Biochemist: The starting design is a nanobody against Endonuclease VII. How does it sit on the target?

Target: MYSLNHNKPKSSQTATPSKYPQGHFKDKKCKCCNLVFKPKSPAELYCSDRCKDRGIQTAYLMRSYGITLDDYEEMLESQKGLCKICGTEGFAMNPKVHKIKLVVDHCRTKGNVRGLLCHNCNRALGLLKDNVKSLQAAIEYLNV

Nanobody: EVQLVESGGGLVQAGGSLRLSCVASGIDVEISFLAWYRQPPGNERDWVATIVGHRTKYADSVKGRFTVSRDNAKNTLYLQMNSLEPEDTATYYCWDERNDIWGQGTLVTVSS

In silico complex, binder last:
Amino acid sequence: MYSLNHNKPKSSQTATPSKYPQGHFKDKKCKCCNLVFKPKSPAELYCSDRCKDRGIQTAYLMRSYGITLDDYEEMLESQKGLCKICGTEGFAMNPKVHKIKLVVDHCRTKGNVRGLLCHNCNRALGLLKDNVKSLQAAIEYLNV
Amino acid sequence: EVQLVESGGGLVQAGGSLRLSCVASGIDVEISFLAWYRQPPGNERDWVATIVGHRTKYADSVKGRFTVSRDNAKNTLYLQMNSLEPEDTATYYCWDERNDIWGQGTLVTVSS
């Protein structure tokens, strides 16, 4: 599952000739941008590091939430980079892995994406079980 | 039903000031995710400013000249526009991001 994202710090290549010298591979379409490119190995799926990063993030978002990275970025721009509840800009939980500052929130009963939240707002909803009546009761408690 | 009603537009000379209002019903502006957009004649809508919680954001073209604020008692969003330029001529709209509701717009014309 994670083997494609490993750095290969130990396997400096032996001094043998490349198994696939000089563009032996047929041109491919990049899985991210669909532009034709010449791969450096038979397993290469993306024309650039940018497309690779975008494709990996899209695969994660699609598997987890049924949206693409483009869909995520559209929501992010619509919200101007701000949490849909509290308006904070958020922070990347694992900046060495990804730079996503707002998390995708989805309705667990309907399955639809509601928007992007900071980690704190997303966790707060989860701790109250996404239950609207509990959230309303919390509001009433605080107003007393 | 969520409704947003803008007002306060009009004709103003360059360098002048104007305050737009967006009166909301069906939502509470204190906790809403609200924005101002504008549509210059013959062009698409452009983002102007956003307010949610304690946060405000502004388009680069209006920073330092425009201020978004709200009056929670009147359930009203404001856009204070100072140092107006002819390029600020547009129909101004308020937008509720969460419900995807727009107001009808108010026209601002800045003469040179």
């Amino acid at each position: 599952m994670y083997s494609l994202n490993h750095n290969k710090p130990k396997s400096s290549q032996t001094a043998t000739p490349s198994k696939y010298p000089q563009g032996h591979f047929k041109d491919k379409k990049c899985k991210c941008c669909n532009l034709v490119f010449k791969p450096k190995s038979p397993a290469e799926l993306y024309c650039s590091d940018r497309c690779k990063d975008r494709g990996i993030q899209t695969a994660y978002l699609m598997r987890s939430y049924g949206i693409t990275l483009d869909d995520y970025e559209e929501m992010l721009e619509s919200q101007k980079g701000l949490c849909k509840i509290c308006g904070t800009e958020g922070f990347a939980m694992n900046p060495k892995v990804h730079k996503i500052k707002l998390v995708v929130d989805h309705c667990r009963t309907k399955g639809n994406v509601r928007g992007l939240l900071c980690h704190n707002c997303n966790r707060a909803l989860g701790l109250l079980k996404d239950n609207v009546k509990s959230l309303q009761a919390a509001i009433e408690y605080l107003n007393v | 039903e969520v409704q947003l009603v803008e007002s306060g537009g009009g004709l103003v000379q360059a360098g002048g000031s104007l305050r737009l209002s967006c009166v909301a019903s069906g939502i509470d502006v204190e906790i809403s995710f609200l924005a101002w957009y504008r549509q210059p004649p013959g062009n698409e809508r452009d983002w102007v400013a956003t307010i949610v919680g304690h946060r405000t954001k502004y388009a680069d073209s209006v920073k330092g000249r425009f201020t978004v604020s709200r009056d929670n008692a009147k359930n009203t969003l404001y856009l204070q526009m100072n140092s107006l330029e002819p390029e600020d001529t547009a129909t101004y709209y308020c937008w509720d991001e969460r419900n995807d509701i727009w107001g009808q717009g108010t026209l601002v014309t800045v003469s040179s």

Structural biologist: It covers a target loop running from Lys80 to Glu89, beside a helix carrying Ser78 and Gln79. Nanobody Phe33 lies against Gln79, Leu82 and Lys84, and framework Trp47 against Lys80. CDR2 reaches both ends of the loop, while CDR3 meets Lys84 and Ile85. Numbering is sequential along each chain, with no antibody scheme. All structures and outcomes here are computed, and none is confirmed by experiment.

Biochemist: Can I order Asp28Thr without expecting to lose binding?

Structural biologist: Nanobody Asp28, in CDR1, has no stable contact with the target. Yes, binding is predicted to improve, so this mutant becomes the incumbent, the best design so far, on which further substitutions are made. Thr28 makes no stable contact either, so the interface doesn't explain the gain.

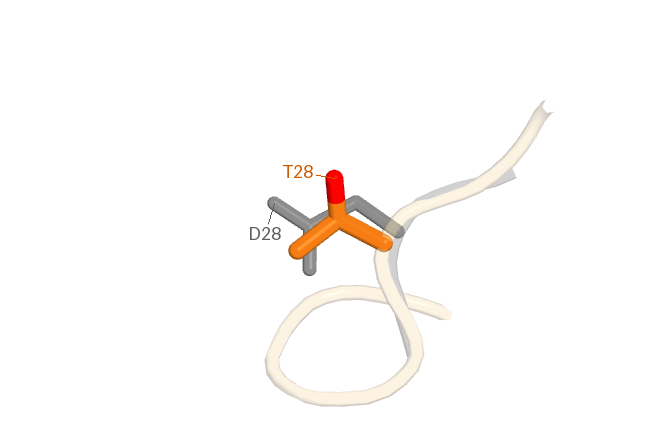
Asp28Thr, with the old side chain gray and the new one orange; target residues would be blue, but none is close enough to draw. These views use one predicted model apiece and draw its polar contacts as dashes; only those that persist from model to model count as bonds in the text.

Biochemist: Is Glu97Gln better, worse or the same as the incumbent?

Structural biologist: Glu97, in CDR3, rests against target Lys84 and forms a salt bridge with it. The prediction is far worse, so Glu97 stays. The mutant cannot be placed reliably on the target. Glutamine has nearly the same shape but is neutral, which suggests that the charge matters.

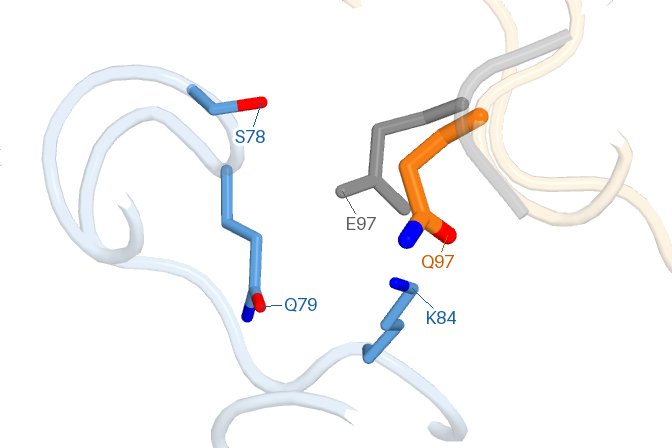
Glu97Gln overlaid on the earlier pose, with target Ser78, Gln79 and Lys84.

Biochemist: Does Asn99Arg strengthen predicted binding?

Structural biologist: Asn99, also in CDR3, makes no lasting target contact. Yes, modelled binding strengthens, and Arg99 joins Thr28 in the incumbent. The arginine adds a positive charge but finds no consistent partner, leaving the gain unexplained.

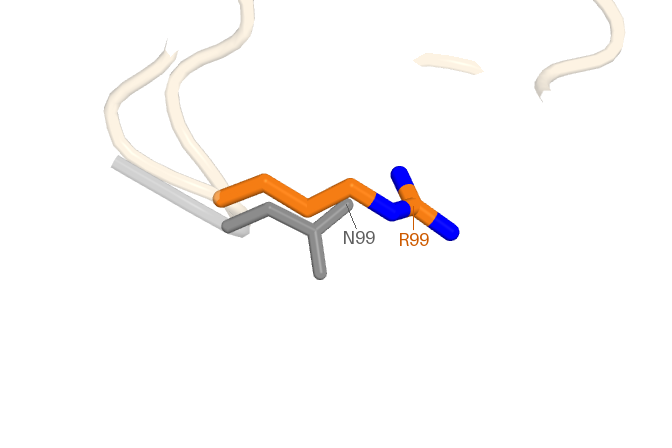
Asn99Arg, with no target residue near enough to show.

Biochemist: Say we put Glu97Gln into this new incumbent. Gain, loss or no real change?

Structural biologist: Nanobody Glu97 still pairs with target Lys84. A large loss is predicted again, with no dependable pose, and the glutamate stays. The salt bridge appears just as necessary with Arg99 present.

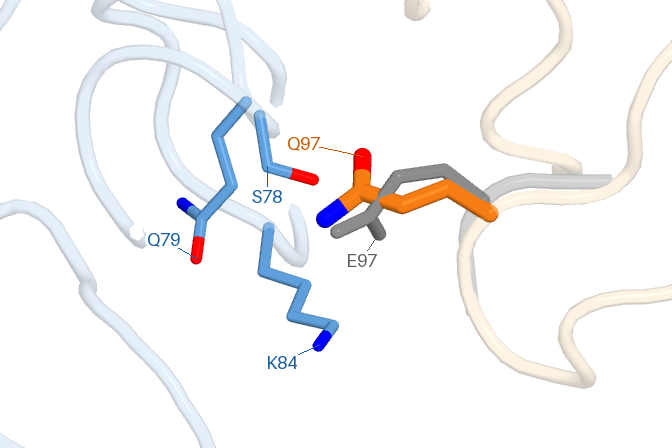
Glu97Gln superimposed on the earlier pose, beside target Ser78, Gln79 and Lys84.

Biochemist: Compared with the incumbent, does Lys57Asp improve modelled binding?

Structural biologist: Lys57, in CDR2, hydrogen-bonds to the backbone of target Lys80, leans on Leu82 and forms a salt bridge with Glu89. No, predicted binding declines sharply, and the incumbent stands. No clear binding mode emerges. Aspartate is probably too short for those contacts, and its negative charge would face another on Glu89.

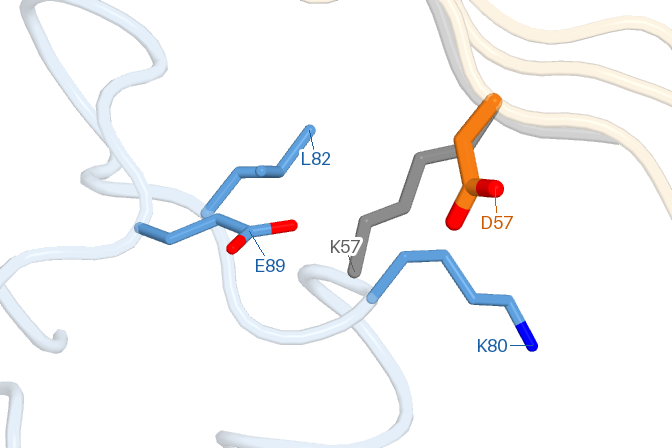
Lys57Asp laid onto the earlier pose, with target Lys80, Leu82 and Glu89.

Biochemist: Would you expect Phe33Trp with Thr50Pro to bind more weakly or more strongly?

Structural biologist: Phe33, in CDR1, nestles against target Gln79, Leu82 and Lys84, while Thr50, in CDR2, grazes Lys80 and Leu82. Much more weakly, by the prediction, so neither is kept. The placement becomes uncertain. Tryptophan may crowd the site, or proline may distort the nanobody's backbone, but the pair cannot tell us which.

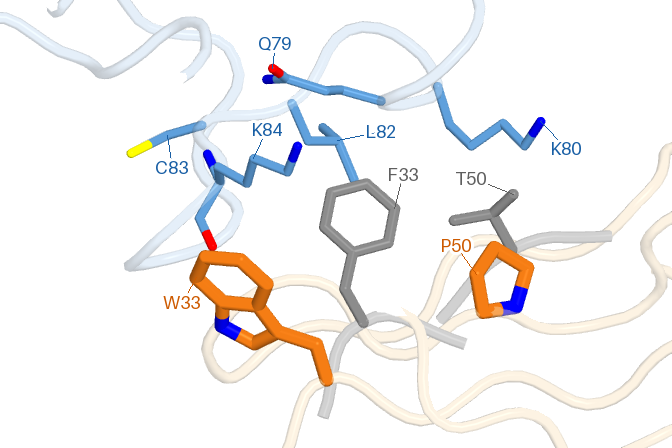
Phe33Trp and Thr50Pro, with target Gln79, Lys80, Leu82, Cys83 and Lys84.

Biochemist: Could I order Arg55Lys with Lys57Met and expect binding to hold?

Structural biologist: In the incumbent's CDR2, Arg55 hydrogen-bonds to target Thr88, and Lys57 engages Lys80, Leu82 and Glu89. No, binding is expected to drop steeply, and both are discarded. There is no trustworthy pose. Methionine cannot supply lysine's salt bridge or donate its hydrogen bond, though either substitution could be responsible.

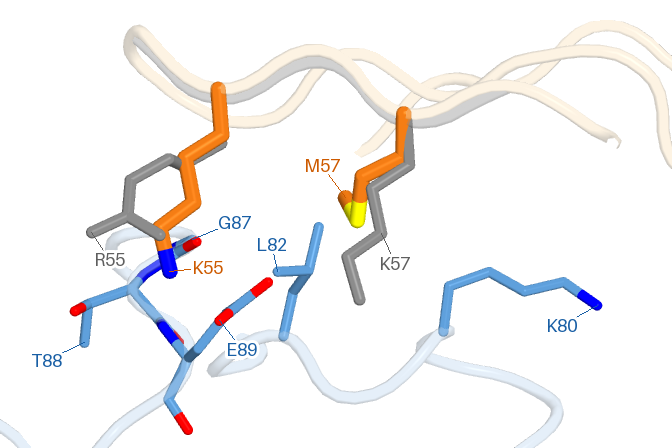
Arg55Lys and Lys57Met on the earlier pose, with target Lys80, Leu82, Gly87, Thr88 and Glu89.

Biochemist: How about Phe33Leu: better, worse or the same?

Structural biologist: The ring of nanobody Phe33 touches target Gln79, Leu82 and Lys84. This mutant is computed to be far worse, so the ring stays. Its position on the target is unresolved. Leucine is hydrophobic too, so the site probably needs phenylalanine's broad, flat face as well.

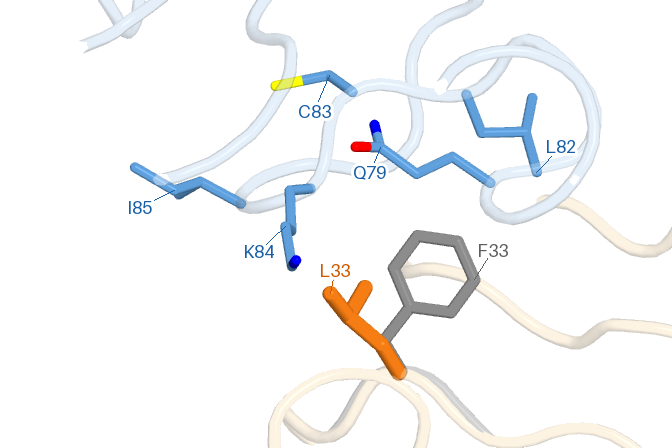
Phe33Leu on the earlier pose, among target Gln79, Leu82, Cys83, Lys84 and Ile85.

Biochemist: Does Arg55Tyr tighten the predicted binding?

Structural biologist: Nanobody Arg55 provides the hydrogen bond to target Thr88. No, modelled binding gets weaker, and arginine is retained. Tyr55 lies against target Gly87 and Thr88 without that bond, so packing seems to replace only part of what arginine offers.

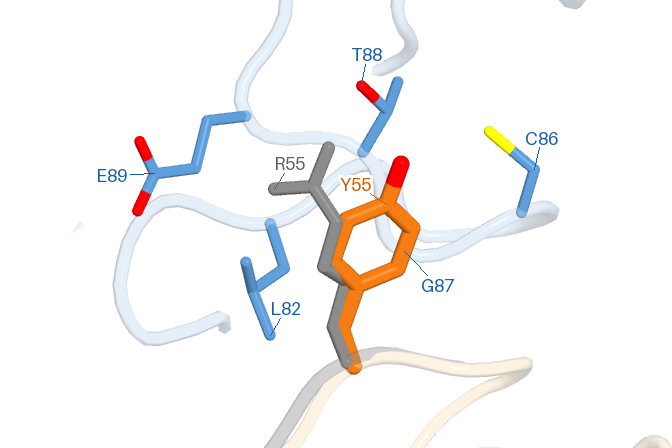
Arg55Tyr, with target Leu82, Cys86, Gly87, Thr88 and Glu89.

Biochemist: Suppose we introduce Arg98Tyr. Gain, loss or little change?

Structural biologist: Arg98, in CDR3, lies along target Lys84 and hydrogen-bonds to the backbone of Lys84 and Ile85. A heavy predicted loss, leaving the incumbent unchanged. The mutant finds no convincing pose. Arginine can donate hydrogen bonds to neighbouring carbonyls at once, which a tyrosine hydroxyl presumably cannot match.

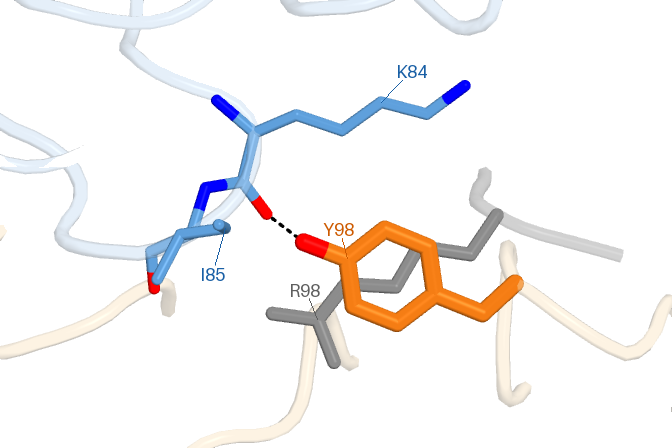
Arg98Tyr beside target Lys84 and Ile85.

Biochemist: Against the incumbent, is Phe33Ser with Lys57Gln an improvement?

Structural biologist: Nanobody Phe33 and Lys57 both touch target Leu82, with the first also covering Gln79 and Lys84 and the second bonding to Lys80 and Glu89. No, computed binding declines greatly, and neither carries forward. The docking is too uncertain to read. Losing the ring, the charge or both could account for it.

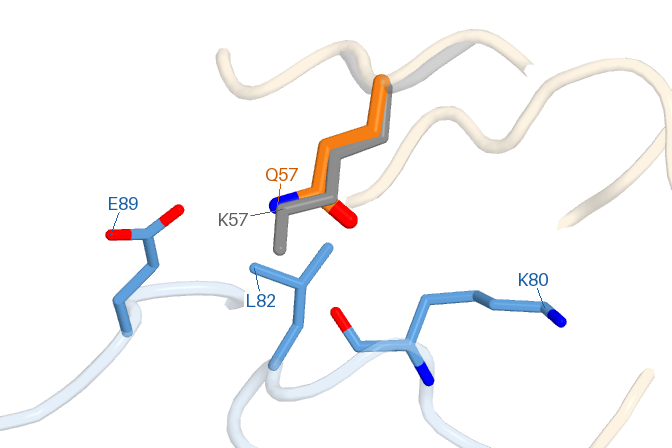
Lys57Gln on the earlier pose, with target Lys80, Leu82 and Glu89.

Biochemist: Would Arg98Asn be modelled as weaker or stronger?

Structural biologist: Nanobody Arg98 holds the target backbone at Lys84 and Ile85. Far weaker, according to the prediction, so it is set aside. Asn98 only brushes Lys84, probably being too short to reach the backbone. Nanobody Glu97 gains a hydrogen bond to target Ser78, which evidently doesn't compensate.

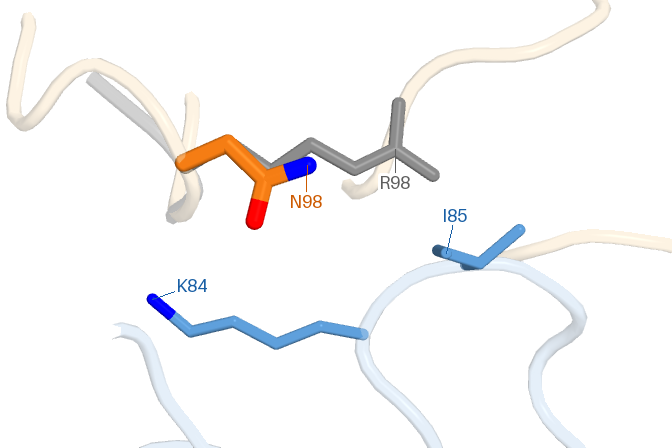
Arg98Asn near target Lys84 and Ile85.

Biochemist: Is Arg98Trp safe to order?

Structural biologist: It replaces the same arginine, with its backbone bonds and its packing against target Lys84. No, expect binding to fall a long way, so Arg98 remains. The mutant has no well-defined pose. Bulk apparently cannot stand in for a long, flexible side chain with a charged, hydrogen-bonding tip.

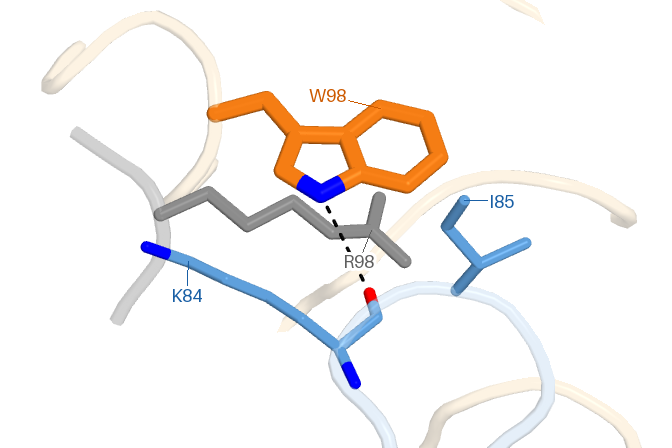
Arg98Trp with target Lys84 and Ile85.

Biochemist: Does Thr50Tyr come out better, worse or level with the incumbent?

Structural biologist: Nanobody Thr50 makes only glancing contact with target Lys80 and Leu82. Much worse in the prediction, so threonine stays. No reliable complex emerges. A light contact need not mean spare room, and tyrosine may be too large for this gap.

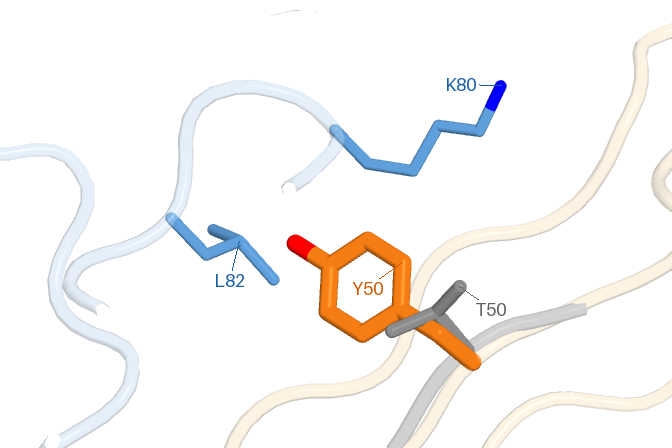
Thr50Tyr overlaid on the earlier pose, with target Lys80 and Leu82.

Biochemist: Does Arg55Lys alone strengthen modelled binding?

Structural biologist: Nanobody Arg55 is the hydrogen-bond partner of target Thr88. No, predicted binding is far weaker, and the incumbent holds. The pose is uncertain even though the charge is preserved. Since tyrosine costs less, arginine's flat end may matter along with its hydrogen bonding. This substitution could also explain the earlier loss with Lys57Met by itself.

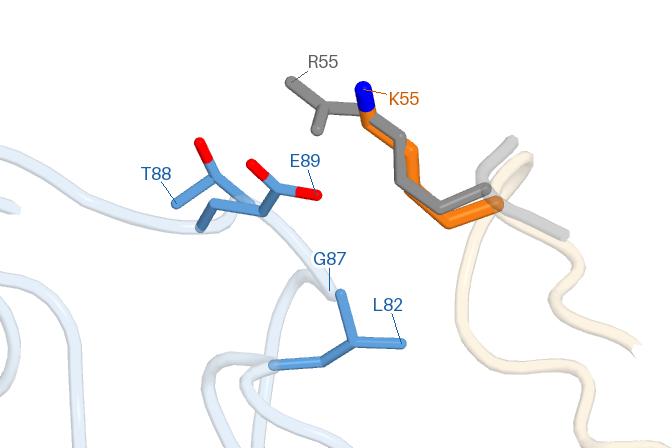
Arg55Lys, with target Leu82, Gly87, Thr88 and Glu89.

Biochemist: Say we combine Phe33Glu and Arg55Lys. Gain, loss or neither?

Structural biologist: Nanobody Phe33 covers target Gln79, Leu82 and Lys84, and Arg55 bonds to Thr88. A large computed loss, without a credible pose, so both are dropped. Glutamate probably suits the nonpolar contact poorly, but Arg55Lys is so damaging alone that we cannot judge its share.

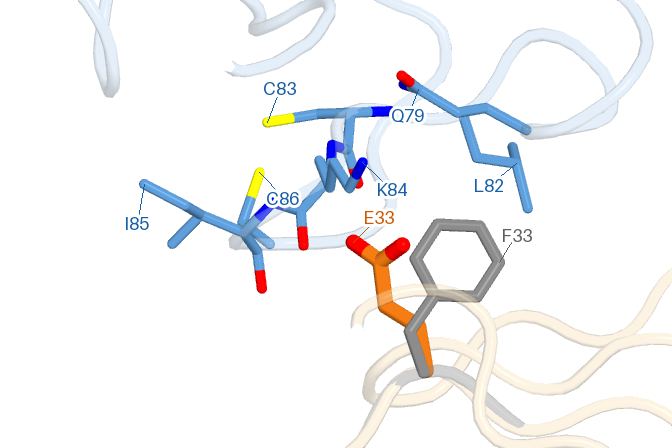
Phe33Glu on the earlier pose, with target residues including Gln79, Leu82 and Lys84.

Biochemist: Relative to the incumbent, does Gly53Leu with His54Gln improve predicted binding?

Structural biologist: Both are in CDR2, where Gly53 just skims target Cys86 and His54 has no persistent contact. Yes, modelled binding improves, and both enter the incumbent. Leu53 settles against Cys86, Gln54 has no steady partner, and nanobody Val52 loses touch with target Leu82. The added hydrophobic contact is a plausible cause, but neither substitution is seen alone.

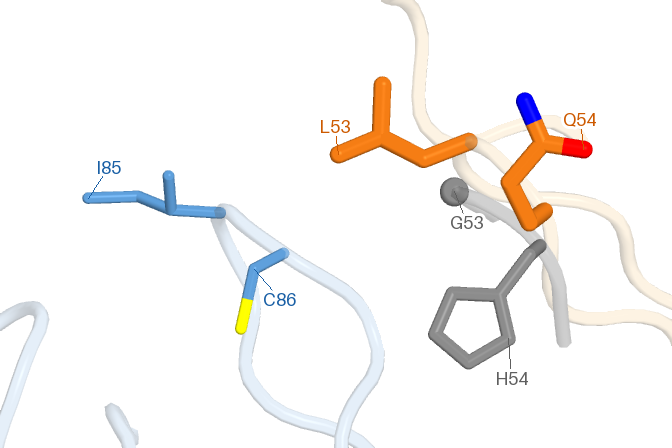
Gly53Leu and His54Gln, with target Ile85 and Cys86.

Biochemist: Which design is best overall?

Structural biologist: The one carrying Asp28Thr, Gly53Leu, His54Gln and Asn99Arg: EVQLVESGGGLVQAGGSLRLSCVASGITVEISFLAWYRQPPGNERDWVATIVLQRTKYADSVKGRFTVSRDNAKNTLYLQMNSLEPEDTATYYCWDERRDIWGQGTLVTVSS

It is predicted to bind far better than the start, with moderate confidence in the interface. In this model, nanobody Arg55 lies against target Leu82, Gly87 and Glu89, forming a salt bridge with Glu89 in place of the Thr88 bond, and nanobody Trp95 touches target Ser78.

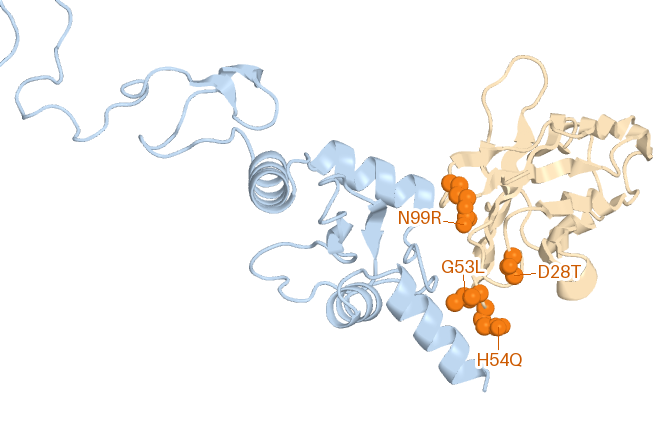
The whole final complex, with the target pale blue, the nanobody pale orange and side chains that differ from the start as orange spheres.

Biochemist: So what does this target want from a binder?

Structural biologist: The predictions favor a phenylalanine at binder position 33 against target Gln79, Leu82 and Lys84, surrounded by well-matched polar side chains. In CDR3, that means a negative Glu97 for target Lys84 and a long Arg98 for the backbone of Lys84 and Ile85. In CDR2, it means a positive Lys57 reaching target Glu89 and the Lys80 backbone, and specifically arginine at 55.

They disfavor neutralizing 97, reversing the charge at 57, shrinking 33, putting a bulky ring at 50, or making 98 short or aromatic. Even conservative swaps at established contacts are costly. The predicted gains come at positions with little or no initial contact: threonine at 28 and arginine at 99, for reasons the contacts don't reveal, and leucine at 53 beside target Cys86, together with glutamine at 54.